Student: Which surface of the target, a UspA domain-containing protein, does this nanobody cover?

Target: MSDNYLIVVGVDGSGGGRRALEWAVREAANRGGTVQAVASWRWDGIESDFVTVGTAAQERNRTVQMLDREIGELTRAVAAPVPVASEVVEGRAAEVLAAAARDADLLVLGSHGHSRFRHTVLGSVSEECVRKATCPVVVIPVPVPARSAAAEPALRG

Starting binder: EVQLVESGGGLVQPGGSLTLSCAASGFTVSKNVMAWYRQAPGKKRELVAGIYNNGNTIYMDSVKGRFTISRDNAKNSVYLQMNSLRAEDTAVYYCAAFPSVSSDPGGRRGYWGQGTLVTVSS

Folding the sequences together gives this model.
């Protein structure tokens, strides 16, 4: 039976996911805990057996490779003394992360993933996770593009 | 079935050396995050050293330069070489594994061995 503080962090290969992962590692180090980096993948389902087998395996493998890359880059950039393990789960990102949060002390997410709609406060995954999680949730803001004070009112017009 | 069996603990004088071993079965050590933790009486369990699947290592500050974590993929084992031992290193040492690919929610808090006692005393 483990008594370590467990932080679950959502990782999707985006800048938001990377920022969330780094924050989670630093927080776990402060608490003497561990980090489980969780990535989800989805498979569309097709009637053909050829397509089904190849497509599902390819999508899962791409997600595994993405998560391994993100953790590898983190361990080179941050010398925090915290184990970071990975988990790849088939499903909707929000459902996967909310389920993992039932076993966690903290859930950490970027505010947005790959979405171009960064005008909202939260992306759809983070919004749903905040509603569904049974543990505290930390949302790490995604930086907005540089702006000038004069440009914002003019653009809105 | 995942099993981790530690060995190599014992009594040693300050300044001495020990090598701890962790034999793993039910998974491949090179594809998982492996770590050594320790727990002294009345204290919380703390990370000593870890090794990632890509080979990168981490250490707690008080053991850097004295302890070395390594693995032997052919023997599916992980080791902790402990040099320049001090009384403060006295603890039960645990091997832990954190799965890198899992749909088992129980694995998120790691798999743990039973521990091996290291006593540093004159």
């Amino acid at each position: 039976m483990s008594d370590n503080y467990l932080i679950v962090v959502g990782v999707d290969g985006s800048g938001g996911g990377r920022r969330a992962l780094e924050w989670a590692v630093r927080e776990a180090a402060n608490r003497g805990g561990t980090v489980q980096a969780v990535a989800s993948w989805r498979w569309d389902g097709i009637e053909s057996d050829f397509v089904t087998v190849g497509t599902a395996a390819q999508e899962r493998n791409r997600t595994v490779q993405m998560l391994d890359r993100e953790i590898g880059e983190l361990t080179r950039a941050v010398a925090a003394p915290v184990p970071v393990a990975s988990e790849v789960v088939e499903g909707r990102a929000a459902e996967v992360l909310a389920a993992a949060a039932r076993d966690a002390d903290l859930l950490v997410l970027g505010s947005h993933g790959h979405s171009r709609f960064r005008h909202t406060v939260l992306g759809s995954v983070s919004e749903e996770c905040v509603r569904k999680a049974t543990c505290p949730v930390v949302v790490i803001p995604v930086p907005v593009p540089a702006r000038s004070a004069a440009a914002e009112p003019a653009l809105r017009g | 079935e995942v099993q981790l069996v530690e060995s190599g603990g014992g009594l040693v004088q300050p300044g001495g050396s020990l090598t701890l071993s962790c034999a793993a079965s039910g998974f491949t050590v090179s594809k998982n995050v492996m770590a050594w933790y320790r727990q002294a009486p009345g204290k919380k369990r703390e990370l000593v050293a870890g090794i990632y699947n890509n080979g990168n290592t981490i250490y707690m500050d008080s053991v850097k330069g004295r302890f070395t974590i390594s693995r032997d993929n052919a023997k599916n084992s992980v080791y902790l070489q402990m040099n320049s031992l001090r009384a403060e290193d006295t603890a039960v040492y645990y091997c832990a594994a954190f799965p890198s690919v899992s749909s088992d929610p129980g694995g998120r808090r790691g798999y743990w061995g039973q521990g091996t006692l290291v006593t540093v005393s004159s």

Tutor: It covers the target's P81–E87 loop and strand, nearby strand and helix residues, and a patch where the N-terminus meets D103 and D105. Numbering runs sequentially along each chain, following no antibody scheme. All structures and outcomes here are computed predictions, untested by experiment.

Student: In the first trial, V101→F changes a CDR3 valine that only grazes target S86. Does the variant bind more tightly than the start?

Tutor: Yes, it is predicted to, and it becomes the running best. The phenylalanine lies against target V64, L67, D68, S86 and V88, and its backbone hydrogen-bonds to R60 and S86. Binder S102 gains a backbone bond with target V88, though binder V33 leaves target A85. The larger ring probably fills a mostly nonpolar space between helix and strand.

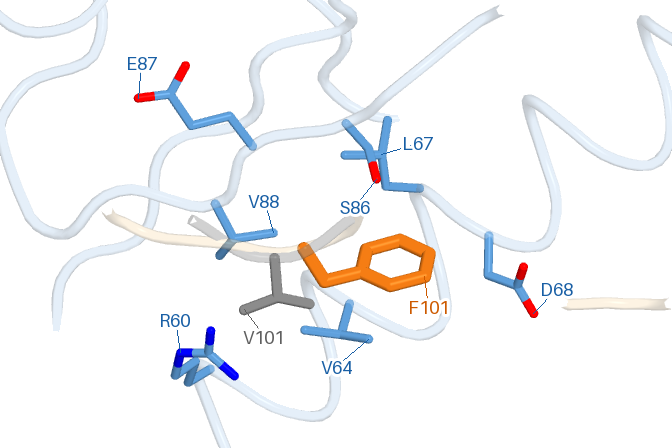
V101→F near target R60, V64, L67 and S86, with the old side chain gray, the new one orange and target residues blue. These views use one predicted model apiece and draw its polar contacts as dashes; the description keeps to bonds found in a majority of the models.

Student: F98 in CDR3 rests on target T34 and P83. What's F98→V likely to do to binding?

Tutor: Likely diminish it greatly. Valine still reaches both residues, but binder F101 trades target V64 and L67 for E87 and A100, and binder Y52 leaves target T75. The ring's bulk may help position the rest of the interface.

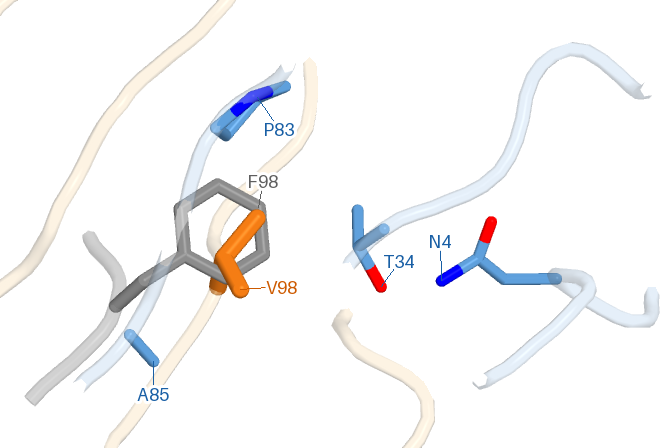
F98→V beside target T34, P83 and A85.

Student: Would F98→I, at that same contact with target T34 and P83, count as affinity-maturing?

Tutor: No, it erodes predicted affinity. Isoleucine keeps those partners and binder K44 picks up target N30, but binder Y52 loses its packing against target T75 and V84 and its bond to V82. A branched aliphatic side chain seems unable to stand in for the flat ring.

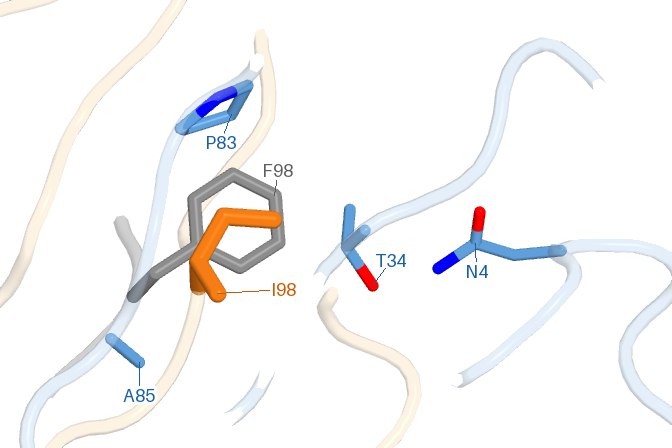
F98→I beside target T34, P83 and A85.

Student: Y52 in CDR2 touches target I71, T75 and V84 and hydrogen-bonds to the backbone of V82 and V84. Is the Y52→S version a better binder than the running best?

Tutor: No, they're predicted to be on par, so tyrosine stays. Serine makes no lasting contact with the target, and the contacts don't explain why that costs so little.

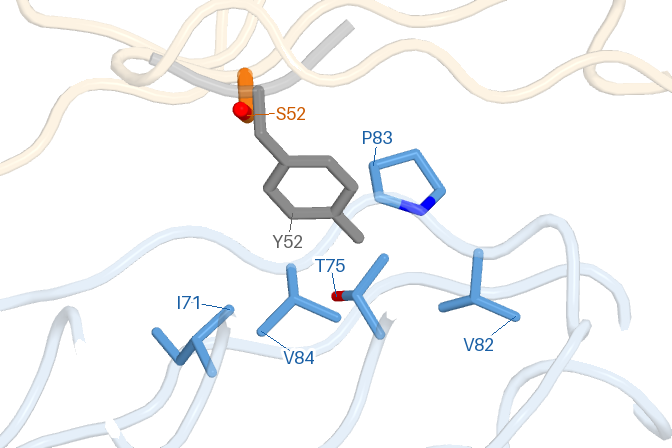
Y52→S with target I71, T75, V82 and V84.

Student: R109 in CDR3 hydrogen-bonds to the target backbone at N4 and D103, leans on L6 and forms a salt bridge with D105. Should I expect R109→K to boost binding?

Tutor: No, expect about the same binding, and arginine is kept. Lysine preserves the contacts with target N4, L6 and D105, plausibly because it too is long and positive. The bond to target D103 goes, as do binder V33's contact with target P83 and binder S102's bond with target V88.

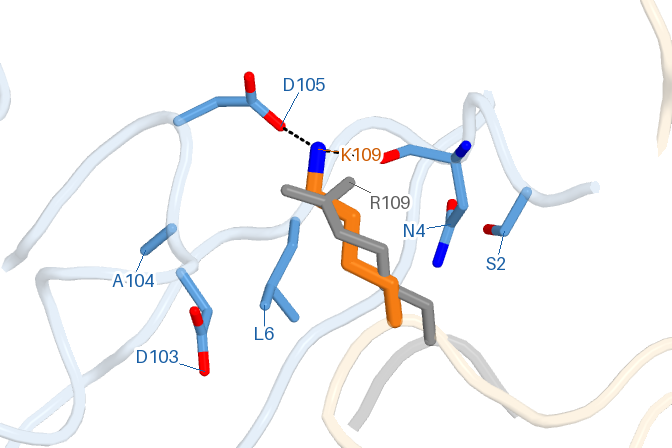
R109→K among target N4, L6, D103 and D105.

Student: Evaluate the effect on affinity of R109→L, which replaces that same partner of target N4, L6, D103 and D105.

Tutor: Predicted affinity decreases sharply. Leucine merely brushes target L6 and Q36. Its nonpolar side chain offers neither hydrogen bonds nor charge, which probably leaves this polar patch unanchored.

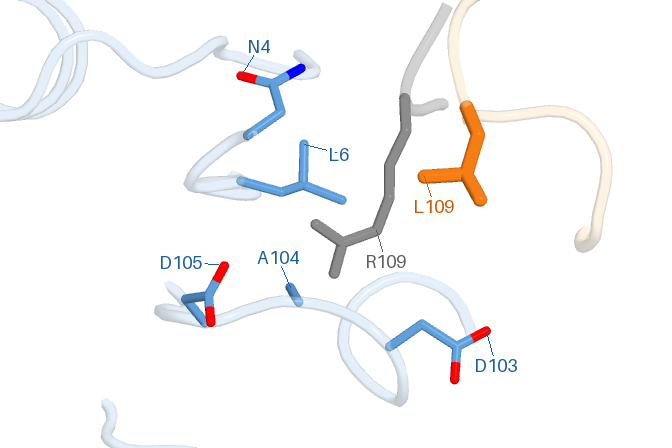
R109→L among target N4, L6, D103 and D105.

Student: S100 in CDR3 makes only glancing contact with target S86. Does the S100→R variant bind more tightly than the running best?

Tutor: No, about as tightly in the model, so it isn't carried forward. Arginine forms a salt bridge with target D68, and binder S103 gains hydrogen bonds to target R60 and V88, while binder Y52 loses packing against target V84. The salt bridge may only repay the cost of stripping water from its charges.

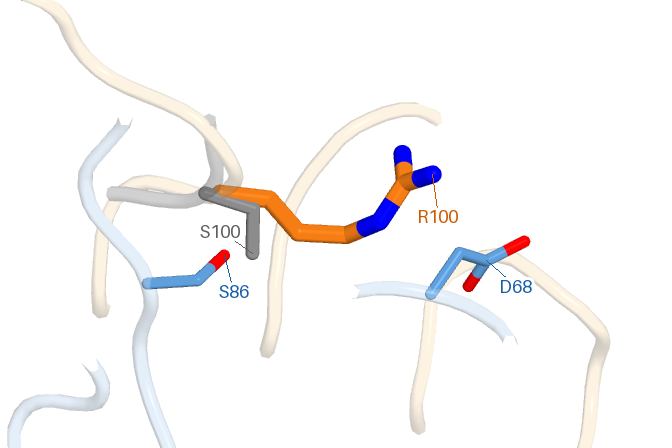
S100→R with target D68 and S86.

Student: Back at binder R109, with its links to target N4, L6, D103 and D105, what's R109→Y likely to do to binding?

Tutor: Likely nothing, and the running best stands. Tyrosine sits against target S2 and L6 and hydrogen-bonds to the backbone of D103. The salt bridge to target D105 goes, as does binder R108's to target D103. Arginine, lysine and tyrosine all bond to the target backbone here while leucine doesn't, suggesting that this matters more than charge.

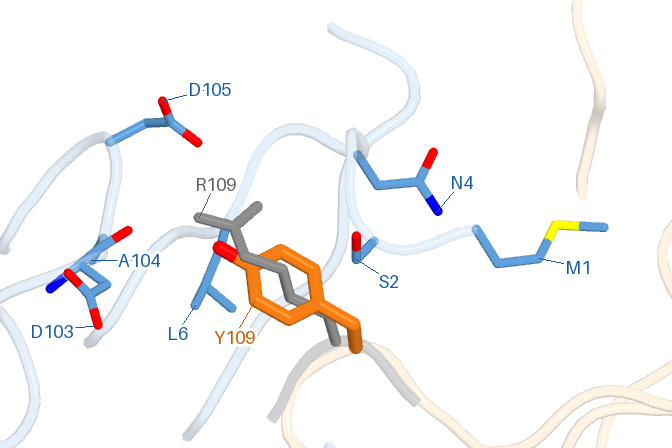
R109→Y among target S2, L6, D103 and D105.

Student: P99 in CDR3 pairs its backbone with that of target S86. Would P99→H mature affinity?

Tutor: No, computed affinity stays flat, and proline remains. Histidine only skims target Q36, A85 and S86. Binder S100 gains a bond to the backbone of target S86, while binder F101 and S102 give up backbone bonds to that strand. The gains and losses may roughly cancel.

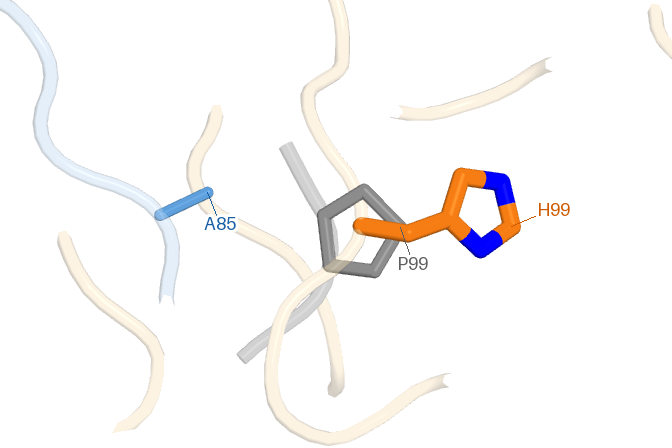
P99→H next to target A85.

Student: S100→T changes the binder serine that grazes target S86. Is this version a better binder than the running best?

Tutor: Yes, it's predicted to be the better binder, and it becomes the running best, carrying S100→T/V101→F. Threonine itself still hardly meets target S86, but binder S103 gains hydrogen bonds to target R60 and the V88 backbone. Those also appear with arginine at binder position 100, without benefit, so they can't be the whole explanation. Threonine's branched side chain may favor an extended backbone alongside the target strand.

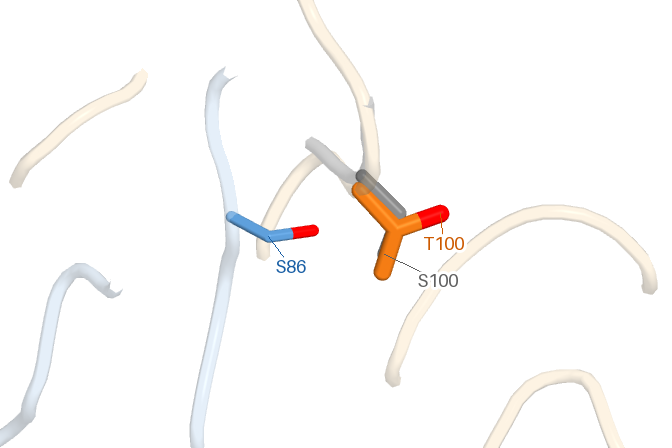
S100→T next to target S86.

Student: Binder Y52 still contacts target I71, T75, V82 and V84. Should I expect a boost in binding from Y52→I?

Tutor: No, expect a decline. Isoleucine touches only target T75, and binder L47 leaves target P81. Lost contacts alone don't explain this, since serine is tolerated on the earlier running best. Perhaps isoleucine's branched shape fits poorly here.

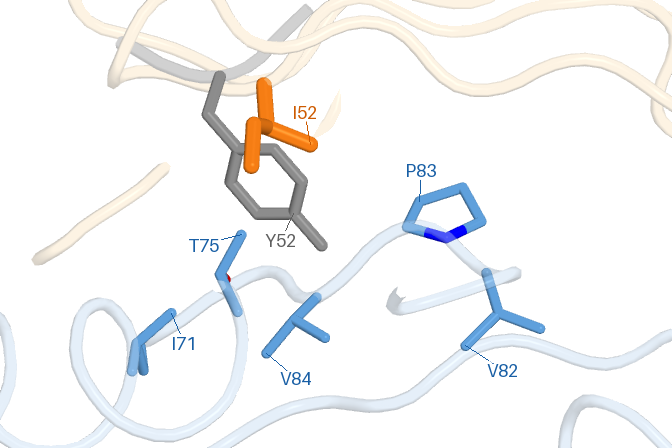
Y52→I with target I71, T75, V82 and V84.

Student: With binder T100 in place, F98 still rests on target T34 and P83. How does F98→V affect affinity now?

Tutor: Modelled affinity again falls steeply. Valine touches target T34 and A85 but not P83, and binder Y52, P99 and F101 lose hydrogen bonds to target V82, S86 and R60, respectively. Each replacement of F98 disturbs contacts elsewhere, supporting the idea that its ring braces the interface.

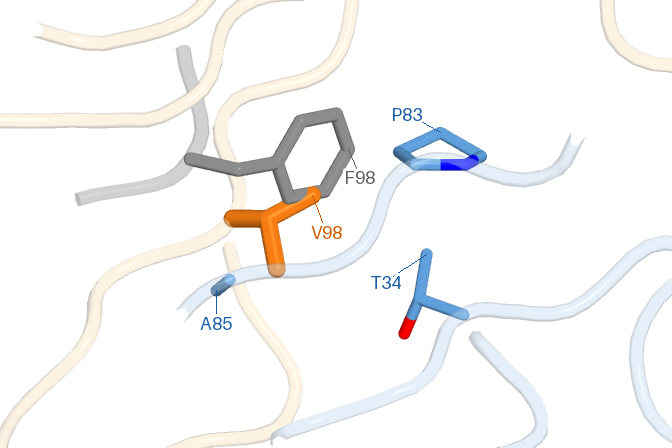
F98→V beside target T34, P83 and A85.

Student: I58 in CDR2 lies against target P81 and V82. Does the I58→F variant bind more tightly than the running best?

Tutor: Yes, tighter binding is predicted, and the change joins the running best. Phenylalanine keeps both partners and reaches target P83, although binder Y52 loses its bond to the backbone of target V84. Aromatic rings stack well on proline, which probably suits this nonpolar loop.

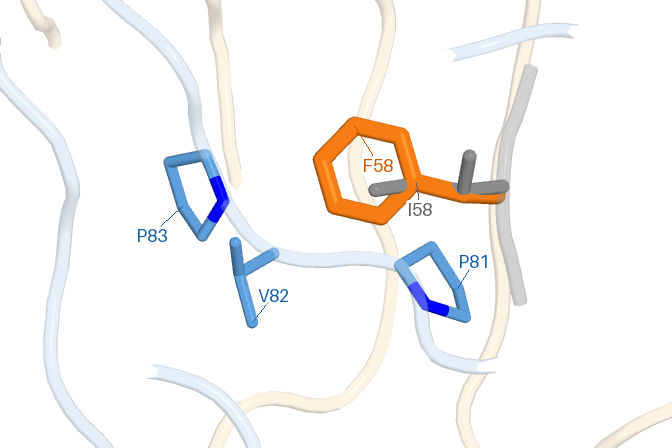
I58→F against target P81, V82 and P83.

Student: Binder F101 nestles among target V64, L67, D68, S86 and V88, with backbone bonds to R60 and S86. What's F101→V likely to do to binding?

Tutor: Likely diminish it greatly, so phenylalanine stays. Valine holds target V64, L67 and S86 and adds E87, but loses R60, D68 and V88. Binder S102 also loses its backbone pairing with target S86 and V88. The ring apparently both fills space and keeps CDR3 aligned with the strand.

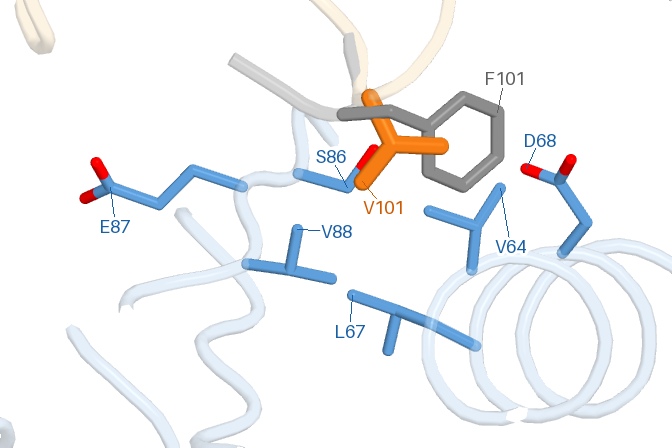
F101→V near target V64, L67, D68, S86 and V88.

Student: S102 in CDR3 pairs its backbone with target S86 and V88. Would S102→N be an affinity-maturing change?

Tutor: No, it is predicted to erode affinity. Asparagine keeps the same backbone bonds, so the contacts don't account for the decline.

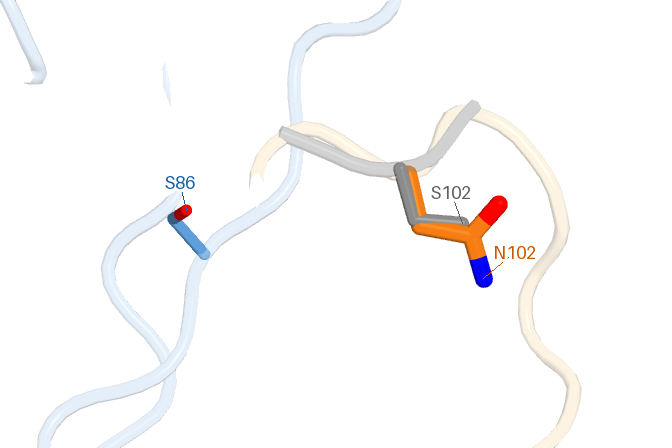
S102→N next to target S86.

Student: Which design is best overall?

Tutor: The one carrying I58→F/S100→T/V101→F, which is predicted to bind far better than the start and has a confidently modelled interface.

Its sequence: EVQLVESGGGLVQPGGSLTLSCAASGFTVSKNVMAWYRQAPGKKRELVAGIYNNGNTFYMDSVKGRFTISRDNAKNSVYLQMNSLRAEDTAVYYCAAFPTFSSDPGGRRGYWGQGTLVTVSS

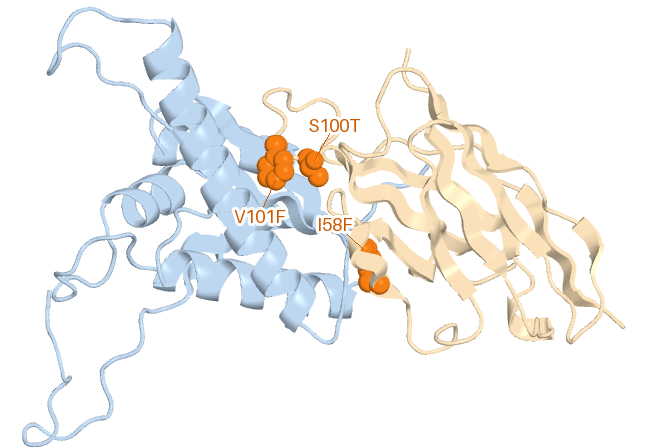
The whole final complex, with the target pale blue, the binder pale orange and the side chains of I58→F/S100→T/V101→F as orange spheres.

Student: So what does this target want from a binder?

Tutor: The predictions favor aromatic rings on the binder: F58 on the target's P81–P83 loop, F98 against target T34 and P83, and F101 between the target's V64–D68 helix segment and S86–V88 strand. They also favor backbone pairing between CDR3 and that strand, with threonine at binder position 100 and serine over asparagine at 102.

At binder position 109, they favor a side chain that can hydrogen-bond to the target backbone at N4 or D103, as arginine, lysine and tyrosine do. Binder R108 adds salt bridges to target E87 and D103, though no trial changes it.

The binder changes to avoid, by these predictions, are valine or isoleucine at 98, valine at 101, leucine at 109 and isoleucine at 52, where tyrosine or serine serves. An extra salt bridge from position 100 brings no expected gain.